# A helical minibinder against KaiB

An arginine, set just after a proline on a short helix, marked the binding site on KaiB, a circadian clock protein from Persicimonas caeni. Alanines, a second arginine and a leucine-bearing loop lay nearby. The starting design, an 86-residue minibinder, faced this surface with its first and fourth helices.

Target sequence: MSVNVNSASDVSTSSKNLHVAGDTPAGTRPMNKPSDQTLQLRLYVAPNSRASTLARRNLETALDILQPHEADVEVVDVTEHPRRAARDGALVTPLLVRVQPEPRRKVGGTLEDQKSLLAVLSGLS

Starting binder sequence: SEEEEKEMLKEYKKTIKKAIKFENPENRELGKAILEGIELFEKPEEKEKAKEGFEKLLEKMKGEPNDSFVQFAKAMIRDLIEEIDQ

A model of the two together, with the target as the first chain:
Amino acid sequence: MSVNVNSASDVSTSSKNLHVAGDTPAGTRPMNKPSDQTLQLRLYVAPNSRASTLARRNLETALDILQPHEADVEVVDVTEHPRRAARDGALVTPLLVRVQPEPRRKVGGTLEDQKSLLAVLSGLS
Amino acid sequence: SEEEEKEMLKEYKKTIKKAIKFENPENRELGKAILEGIELFEKPEEKEKAKEGFEKLLEKMKGEPNDSFVQFAKAMIRDLIEEIDQ
């Protein structure tokens, strides 16, 4: 029925939505079903963490460069969602998990190596 | 449910065991203490003892957290205490 695609599409037509875990506002429109080519990301962060702040900014920058056609990006606070963090092995944060496209990839740290990050986000590695 | 609880405990133990291999001595000791508490938690007759142990750990951690391991450990311990209180 509905897919979880909420675009705060202000300036960009890309579906790069960054939302906090736990809530998804309703969106209505005809849309493609999720596919293997949808970019699905989770960024595990901790509060009051300089490294997490840098990772979040570096991810946003990379997504702005990549301009993915459709992306679902979820920021997960490990102190609010410890069970989710444990399942993804996100004890040490920040941790980026590319859930789609397969195979699943994990990138730790501040995501400062932009070339490597873009390769992961584009599905090339 | 009992199945969800068992899976949660399994995932918590797995994550801590993996993490303490690379942690400093203080965080390794904290991780070991948490593992001991989880093993007590798994025994229904020992859950109150596990809760007491978790509460003592939180008290010792009342300083400002300064790394992600401590922040996660606090969140996990609070989650475990909450589960016992259910």

All structures were modelled, and the effect of each change was inferred from computation rather than measured. Each variant was compared with the parent sequence, the best design up to that point. Target residues are labelled KaiB, and all others belong to the binder.

## The face of the KaiB helix

The first variant combined E11D, F69L and F72K. E11 had touched KaiB R87, F69 had touched KaiB L91, and F72 had covered KaiB P82, A85, A86 and L91. The result was a large predicted loss. D11 formed a salt bridge with KaiB R87, but L69 lost steady contact and K72 turned to KaiB A90 and L91, hydrogen bonding to their backbone. Lysine was probably a poor cover for the nonpolar patch.

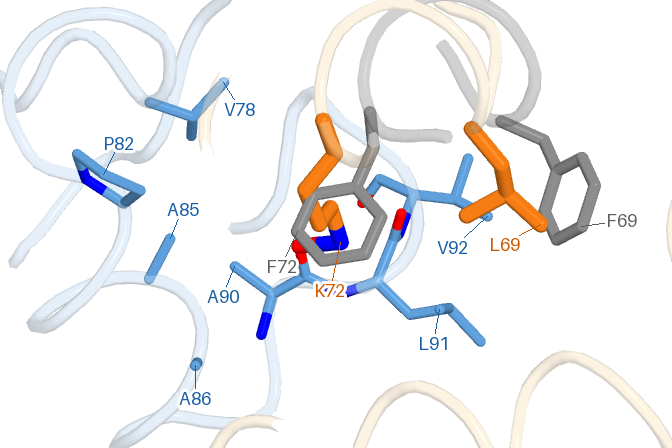
F72K and F69L near KaiB P82, A86 and L91, with old side chains gray, new ones orange and target residues blue. Dashes in these pictures mark polar contacts in a single prediction; a bond that most other predictions lack is treated as absent in the text.

Y12Q, F72M and D79E altered both rings over KaiB P82 and A86, along with the aspartate paired with KaiB R83. Predicted binding was much weaker, and no reliable placement emerged. Since E79 kept the charge, removal of the rings was the likelier cause.

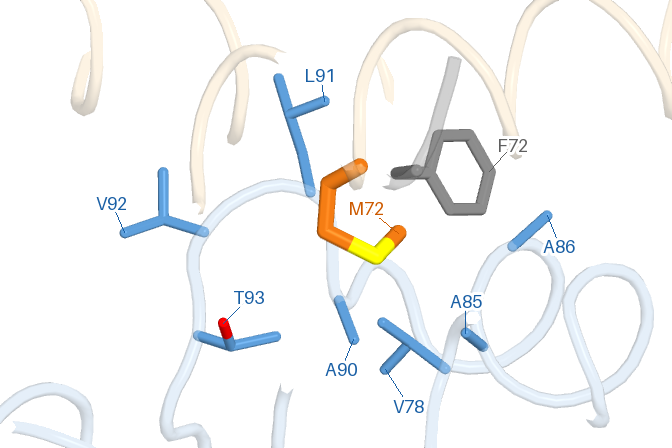
F72M near KaiB A85, A86 and L91.

A75S and E83F replaced an alanine lying against KaiB T79 and P82 and a glutamate bridged to KaiB R83. Predicted binding weakened. S75 added a hydrogen bond to the backbone of KaiB T79, while F83 only grazed the arginine. The lost charge pair may have mattered, although E4 formed a substitute.

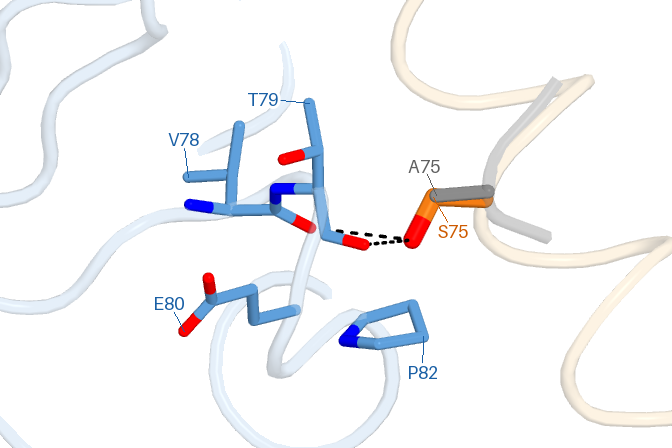
A75S beside KaiB T79 and P82.

M8E, Y12V and E83W changed residues that all met KaiB R83, with Y12 also reaching KaiB P82 and A86. A predicted loss followed. E8 formed salt bridges with KaiB R83 and R87, but V12 fell short of the proline and W83 could not pair with a charge. The new bridges apparently did not compensate.

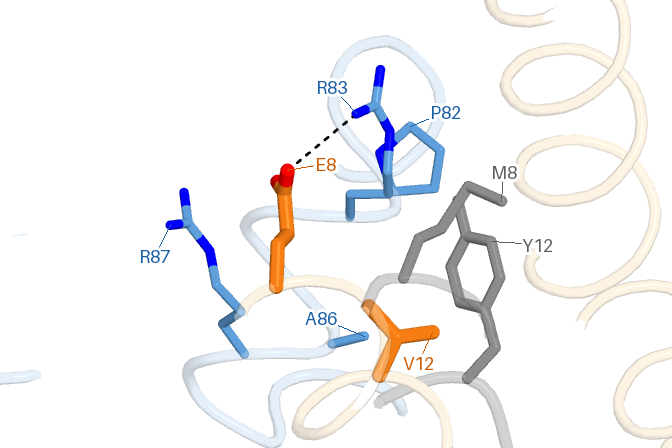
Y12V and M8E near KaiB P82, R83, A86 and R87.

F72V, A75L and D79F replaced the helix 4 residues around KaiB P82, including a charged partner of KaiB R83. Predicted binding fell sharply, leaving the binder's position uncertain. A smaller side chain at 72, crowding at 75 and the missing acid could each have contributed.

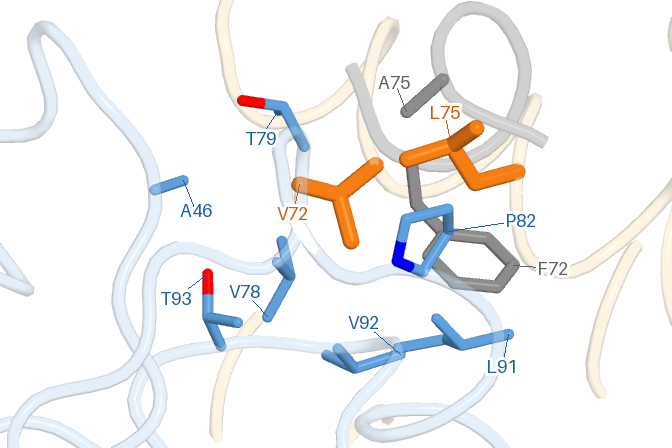
F72V and A75L near KaiB T79, P82 and L91.

## The flanking loops and the arginines

Y12W, S68N and Q71Y came next. Y12 had rested on the KaiB helix, S68 had brushed KaiB L91, V92 and T93, and Q71 had hydrogen bonded to the backbone of KaiB P47. The predicted loss was large. No dependable complex was obtained, possibly because every new side chain needed more room.

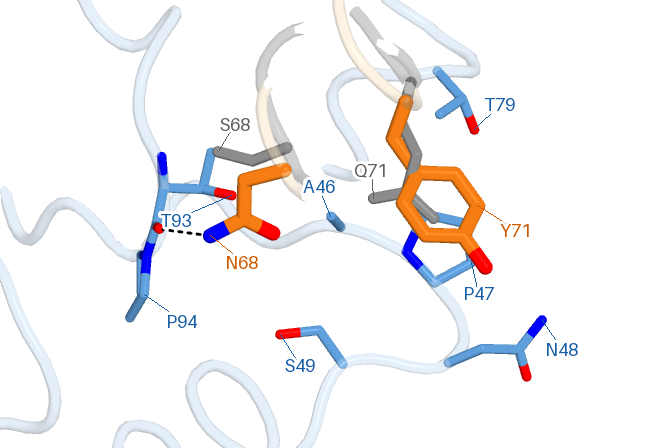
Q71Y and S68N near KaiB P47 and T93.

M8Q, S68L and D79V changed two neighbours of KaiB R83 and the serine at the edge of the loop. Binding was predicted to be far weaker, with no settled orientation. Valine could not reproduce the salt bridge of D79, which was one plausible cause.

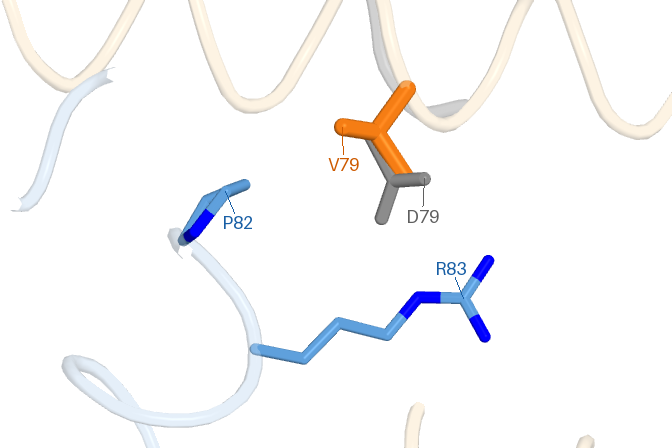
D79V near KaiB P82 and R83, with the variant overlaid on the parent's pose.

M8Y and Y12W enlarged the helix 1 residues lying against KaiB R83. This gave a predicted loss. Y8 reached both KaiB arginines, but W12 only skimmed KaiB A86 and L91, and T15 lost its backbone hydrogen bond to KaiB A86. The added bulk seemed to have displaced helix 1.

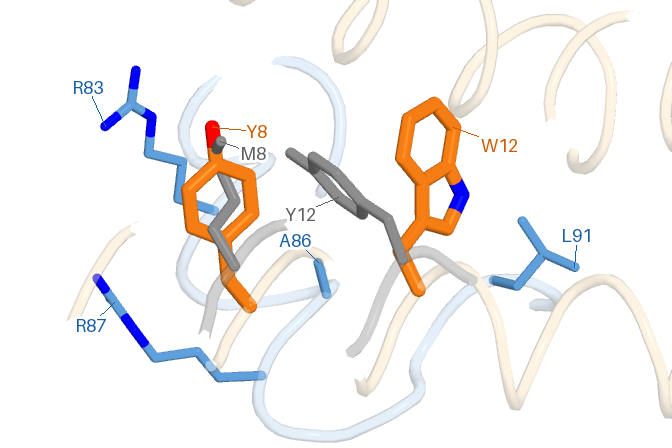
Y12W and M8Y near KaiB R83, A86, R87 and L91, with the parent overlaid on the variant's pose.

M8E, F72Y and D79W replaced two contacts of KaiB R83 and the ring over the nonpolar patch. Predicted binding dropped steeply, and the binder could not be placed with confidence. Burying a hydroxyl at 72 or losing the acid at 79 may have been responsible.

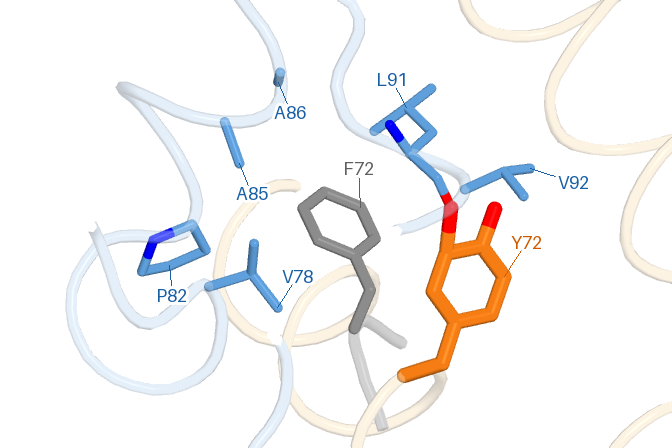
F72Y near KaiB P82, A85, A86 and L91.

## Helix 1 and its neighbours

M8L, E11D and T15M lay along helix 1. M8 had met KaiB R83, E11 had met KaiB R87, and T15 had touched KaiB A86 and L91, hydrogen bonding to the alanine's backbone. The variant produced a predicted gain and became the parent sequence. L8 kept its contact, D11 formed a salt bridge with KaiB R87, and M15 spread across KaiB A86, G89, A90 and L91. Broader nonpolar coverage and the charge pair probably outweighed the lost hydrogen bond, though their shares were not separated.

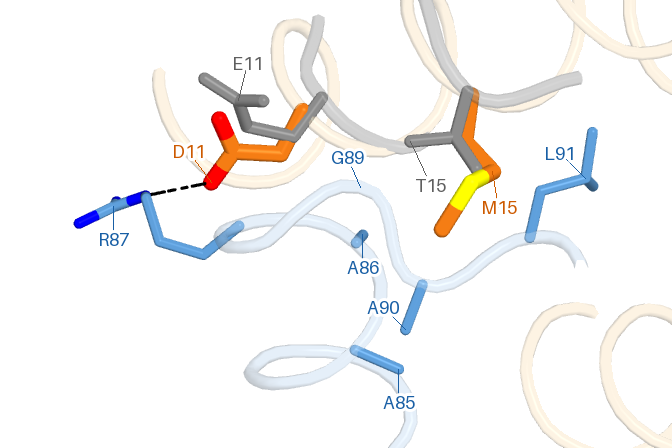
T15M and E11D near KaiB A86, R87, G89 and L91.

Y12H, M76K and D79S changed the tyrosine on the KaiB helix, a methionine grazing KaiB P82 and the aspartate at KaiB R83. A large predicted loss resulted, without a credible docking. Removing an acid while adding a lysine probably made this face less hospitable to the arginine.

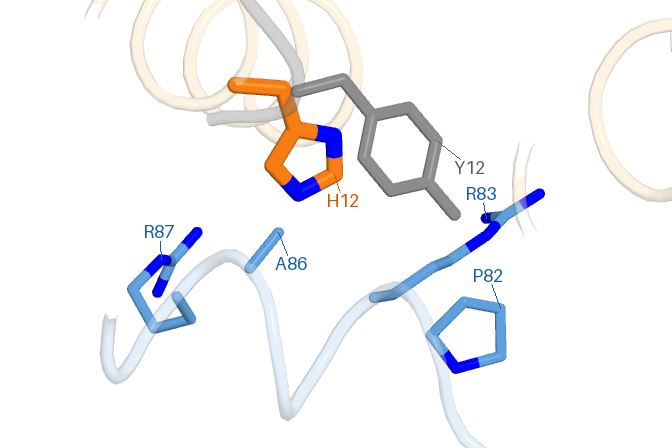
Y12H near KaiB P82, R83 and A86, with the variant overlaid on the parent's pose.

Y12W, A75L and D79P replaced residues clustered around KaiB P82 and R83. Predicted binding was far weaker, and the arrangement was unresolved. Besides removing the charge, proline may have distorted helix 4.

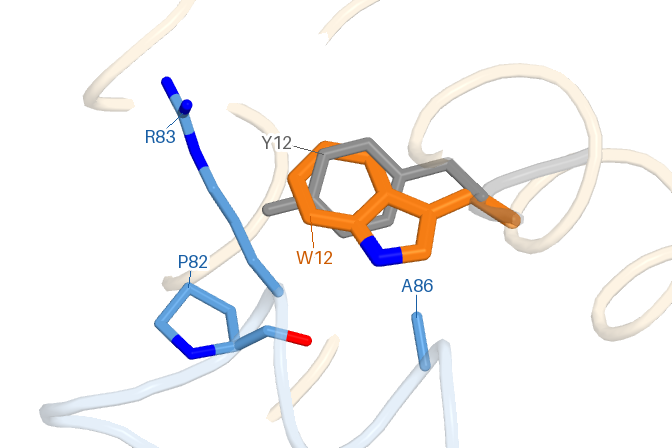
Y12W near KaiB P82, R83 and A86, with the variant overlaid on the parent's pose.

L8A, K18R and D79E altered two contacts of KaiB R83 and a lysine just reaching KaiB L91. Predicted binding was essentially unchanged, so the parent sequence was retained. A8 still touched the arginine, E79 kept the salt bridge and R18 remained marginal, while E7 paired with KaiB R87. Charge at 79 appeared to matter more than exact length.

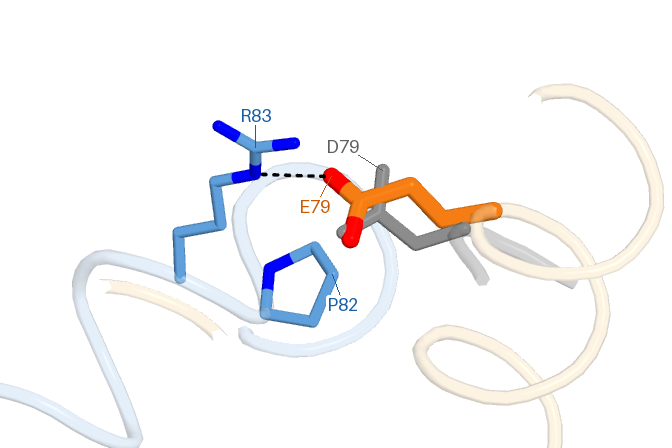
D79E beside KaiB P82 and R83.

## The loop from KaiB G89 to T93 and helix 4

K18R and Q71L replaced the lysine near KaiB L91 and a glutamine then resting against KaiB P47. Predicted binding was stronger, and both replacements were carried forward. R18 met KaiB L91 and hydrogen bonded to the backbone of KaiB G89, L71 lay against KaiB T79, and S68 gained a hydrogen bond to the backbone of KaiB T93. Because K18R had appeared earlier without a gain, the leucine may have helped by reseating the binder.

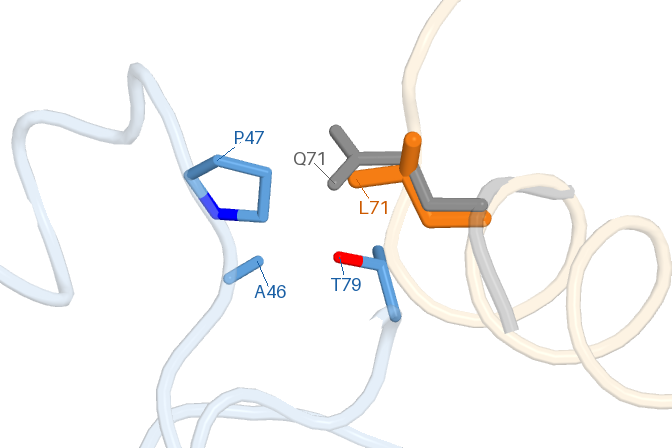
Q71L near KaiB A46, P47 and T79.

E7K, N66D and S68D changed two residues without steady target contact and the serine bonded to KaiB T93. The outcome was a predicted loss. K7 and D66 made no lasting contact, D68 only brushed KaiB L91 and T93, and the D11 salt bridge and R18 hydrogen bond disappeared. A lysine near KaiB R87 might have repelled helix 1.

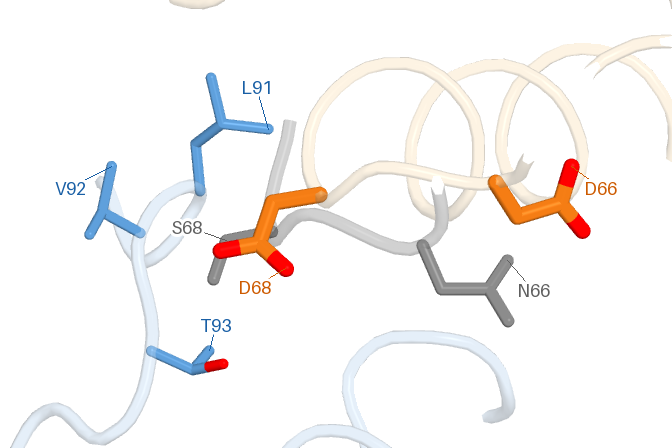
S68D and N66D near KaiB L91, V92 and T93.

F72M, A75Q and E83D replaced two neighbours of KaiB P82 and a glutamate paired with KaiB R83. Predicted binding weakened greatly, with no trustworthy fit. Losing the ring and putting a long polar group in the alanine's place probably spoiled the close packing.

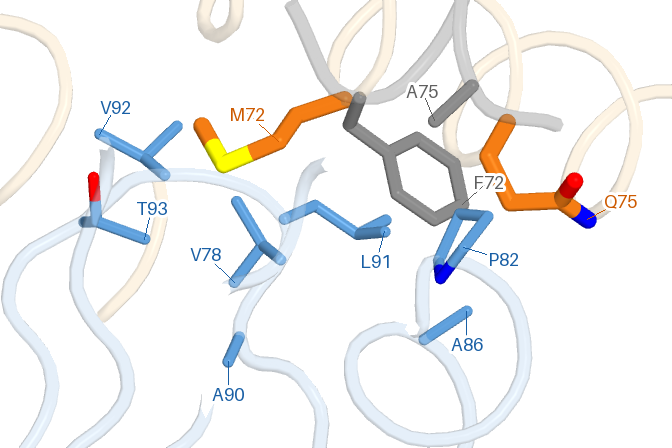
F72M and A75Q near KaiB V78, P82, A86 and L91.

L8I, F72K and D79S again changed the ring on the nonpolar patch and two contacts of KaiB R83. The predicted loss was severe, and no binding mode was established. Both F72K and D79S had featured in earlier large losses, making them likelier causes than the conservative L8I.

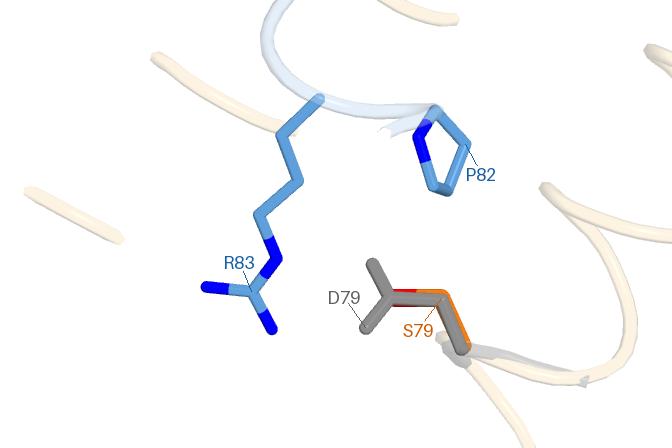
D79S near KaiB P82 and R83, with the variant overlaid on the parent's pose.

Y12D, S68N and F69V replaced side chains that met the KaiB helix, KaiB T93 and KaiB L91, respectively. Predicted binding was much weaker, and the modelled position was unreliable. Aspartate was probably ill suited to covering the proline and alanine beneath Y12.

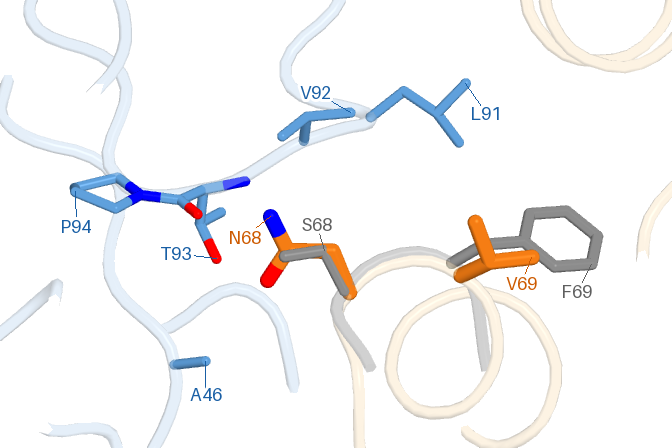
S68N and F69V near KaiB L91, V92 and T93, with the variant overlaid on the parent's pose.

E7I, S68D and I77M changed the serine bonded to KaiB T93 and two residues lacking steady target contact. This brought a predicted gain, and the variant became the parent sequence. D68 lay against KaiB V92 and hydrogen bonded to both the backbone and side chain of KaiB T93. I7 grazed KaiB R87, and M77 had no lasting contact. The carboxylate plausibly anchored the loop, but its earlier appearance in a predicted loss suggested that any benefit depended on the accompanying replacements.

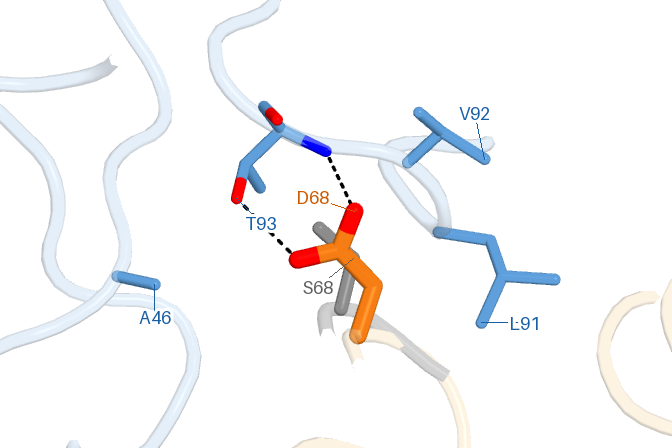
S68D beside KaiB L91, V92 and T93.

## What KaiB favored in a binder

That last variant was the best design overall. It carried E7I, M8L, E11D, T15M, K18R, S68D, Q71L and I77M, with a confidently modelled interface and predicted binding far stronger than at the start.

Final binder sequence: SEEEEKILLKDYKKMIKRAIKFENPENRELGKAILEGIELFEKPEEKEKAKEGFEKLLEKMKGEPNDDFVLFAKAMMRDLIEEIDQ

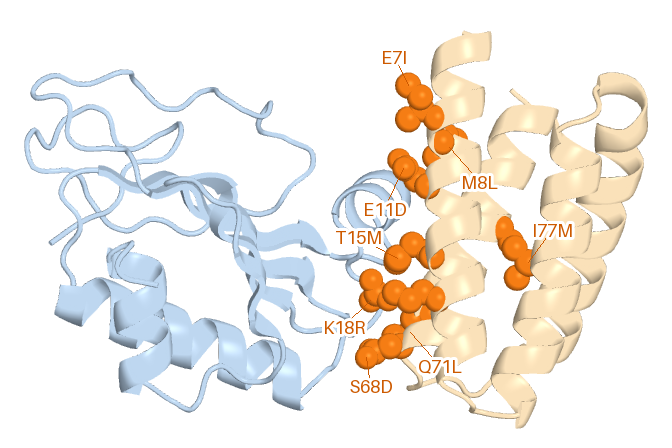
The final complex, with KaiB pale blue, the binder pale orange and side chains that differ from the start as orange spheres.

The predictions favored a core of Y12 and F72 over KaiB P82 and A86, with a small residue at 75. Around it they favored acids at 79 and 83 for KaiB R83 and at 11 for KaiB R87, with aspartate or glutamate tolerated at 79. At the edges, the preferred design had leucine at 8 against KaiB R83, methionine at 15 across KaiB G89 to L91, and leucine at 71 against KaiB T79. Arginine at 18 and, in the right setting, aspartate at 68 supplied hydrogen bonds to the loop.

The predictions disfavored replacing either core ring, even with another aromatic, enlarging position 75, or removing the acid at 79 or 83. Because replacements were always tested in groups, these preferences remained inferences from recurring patterns.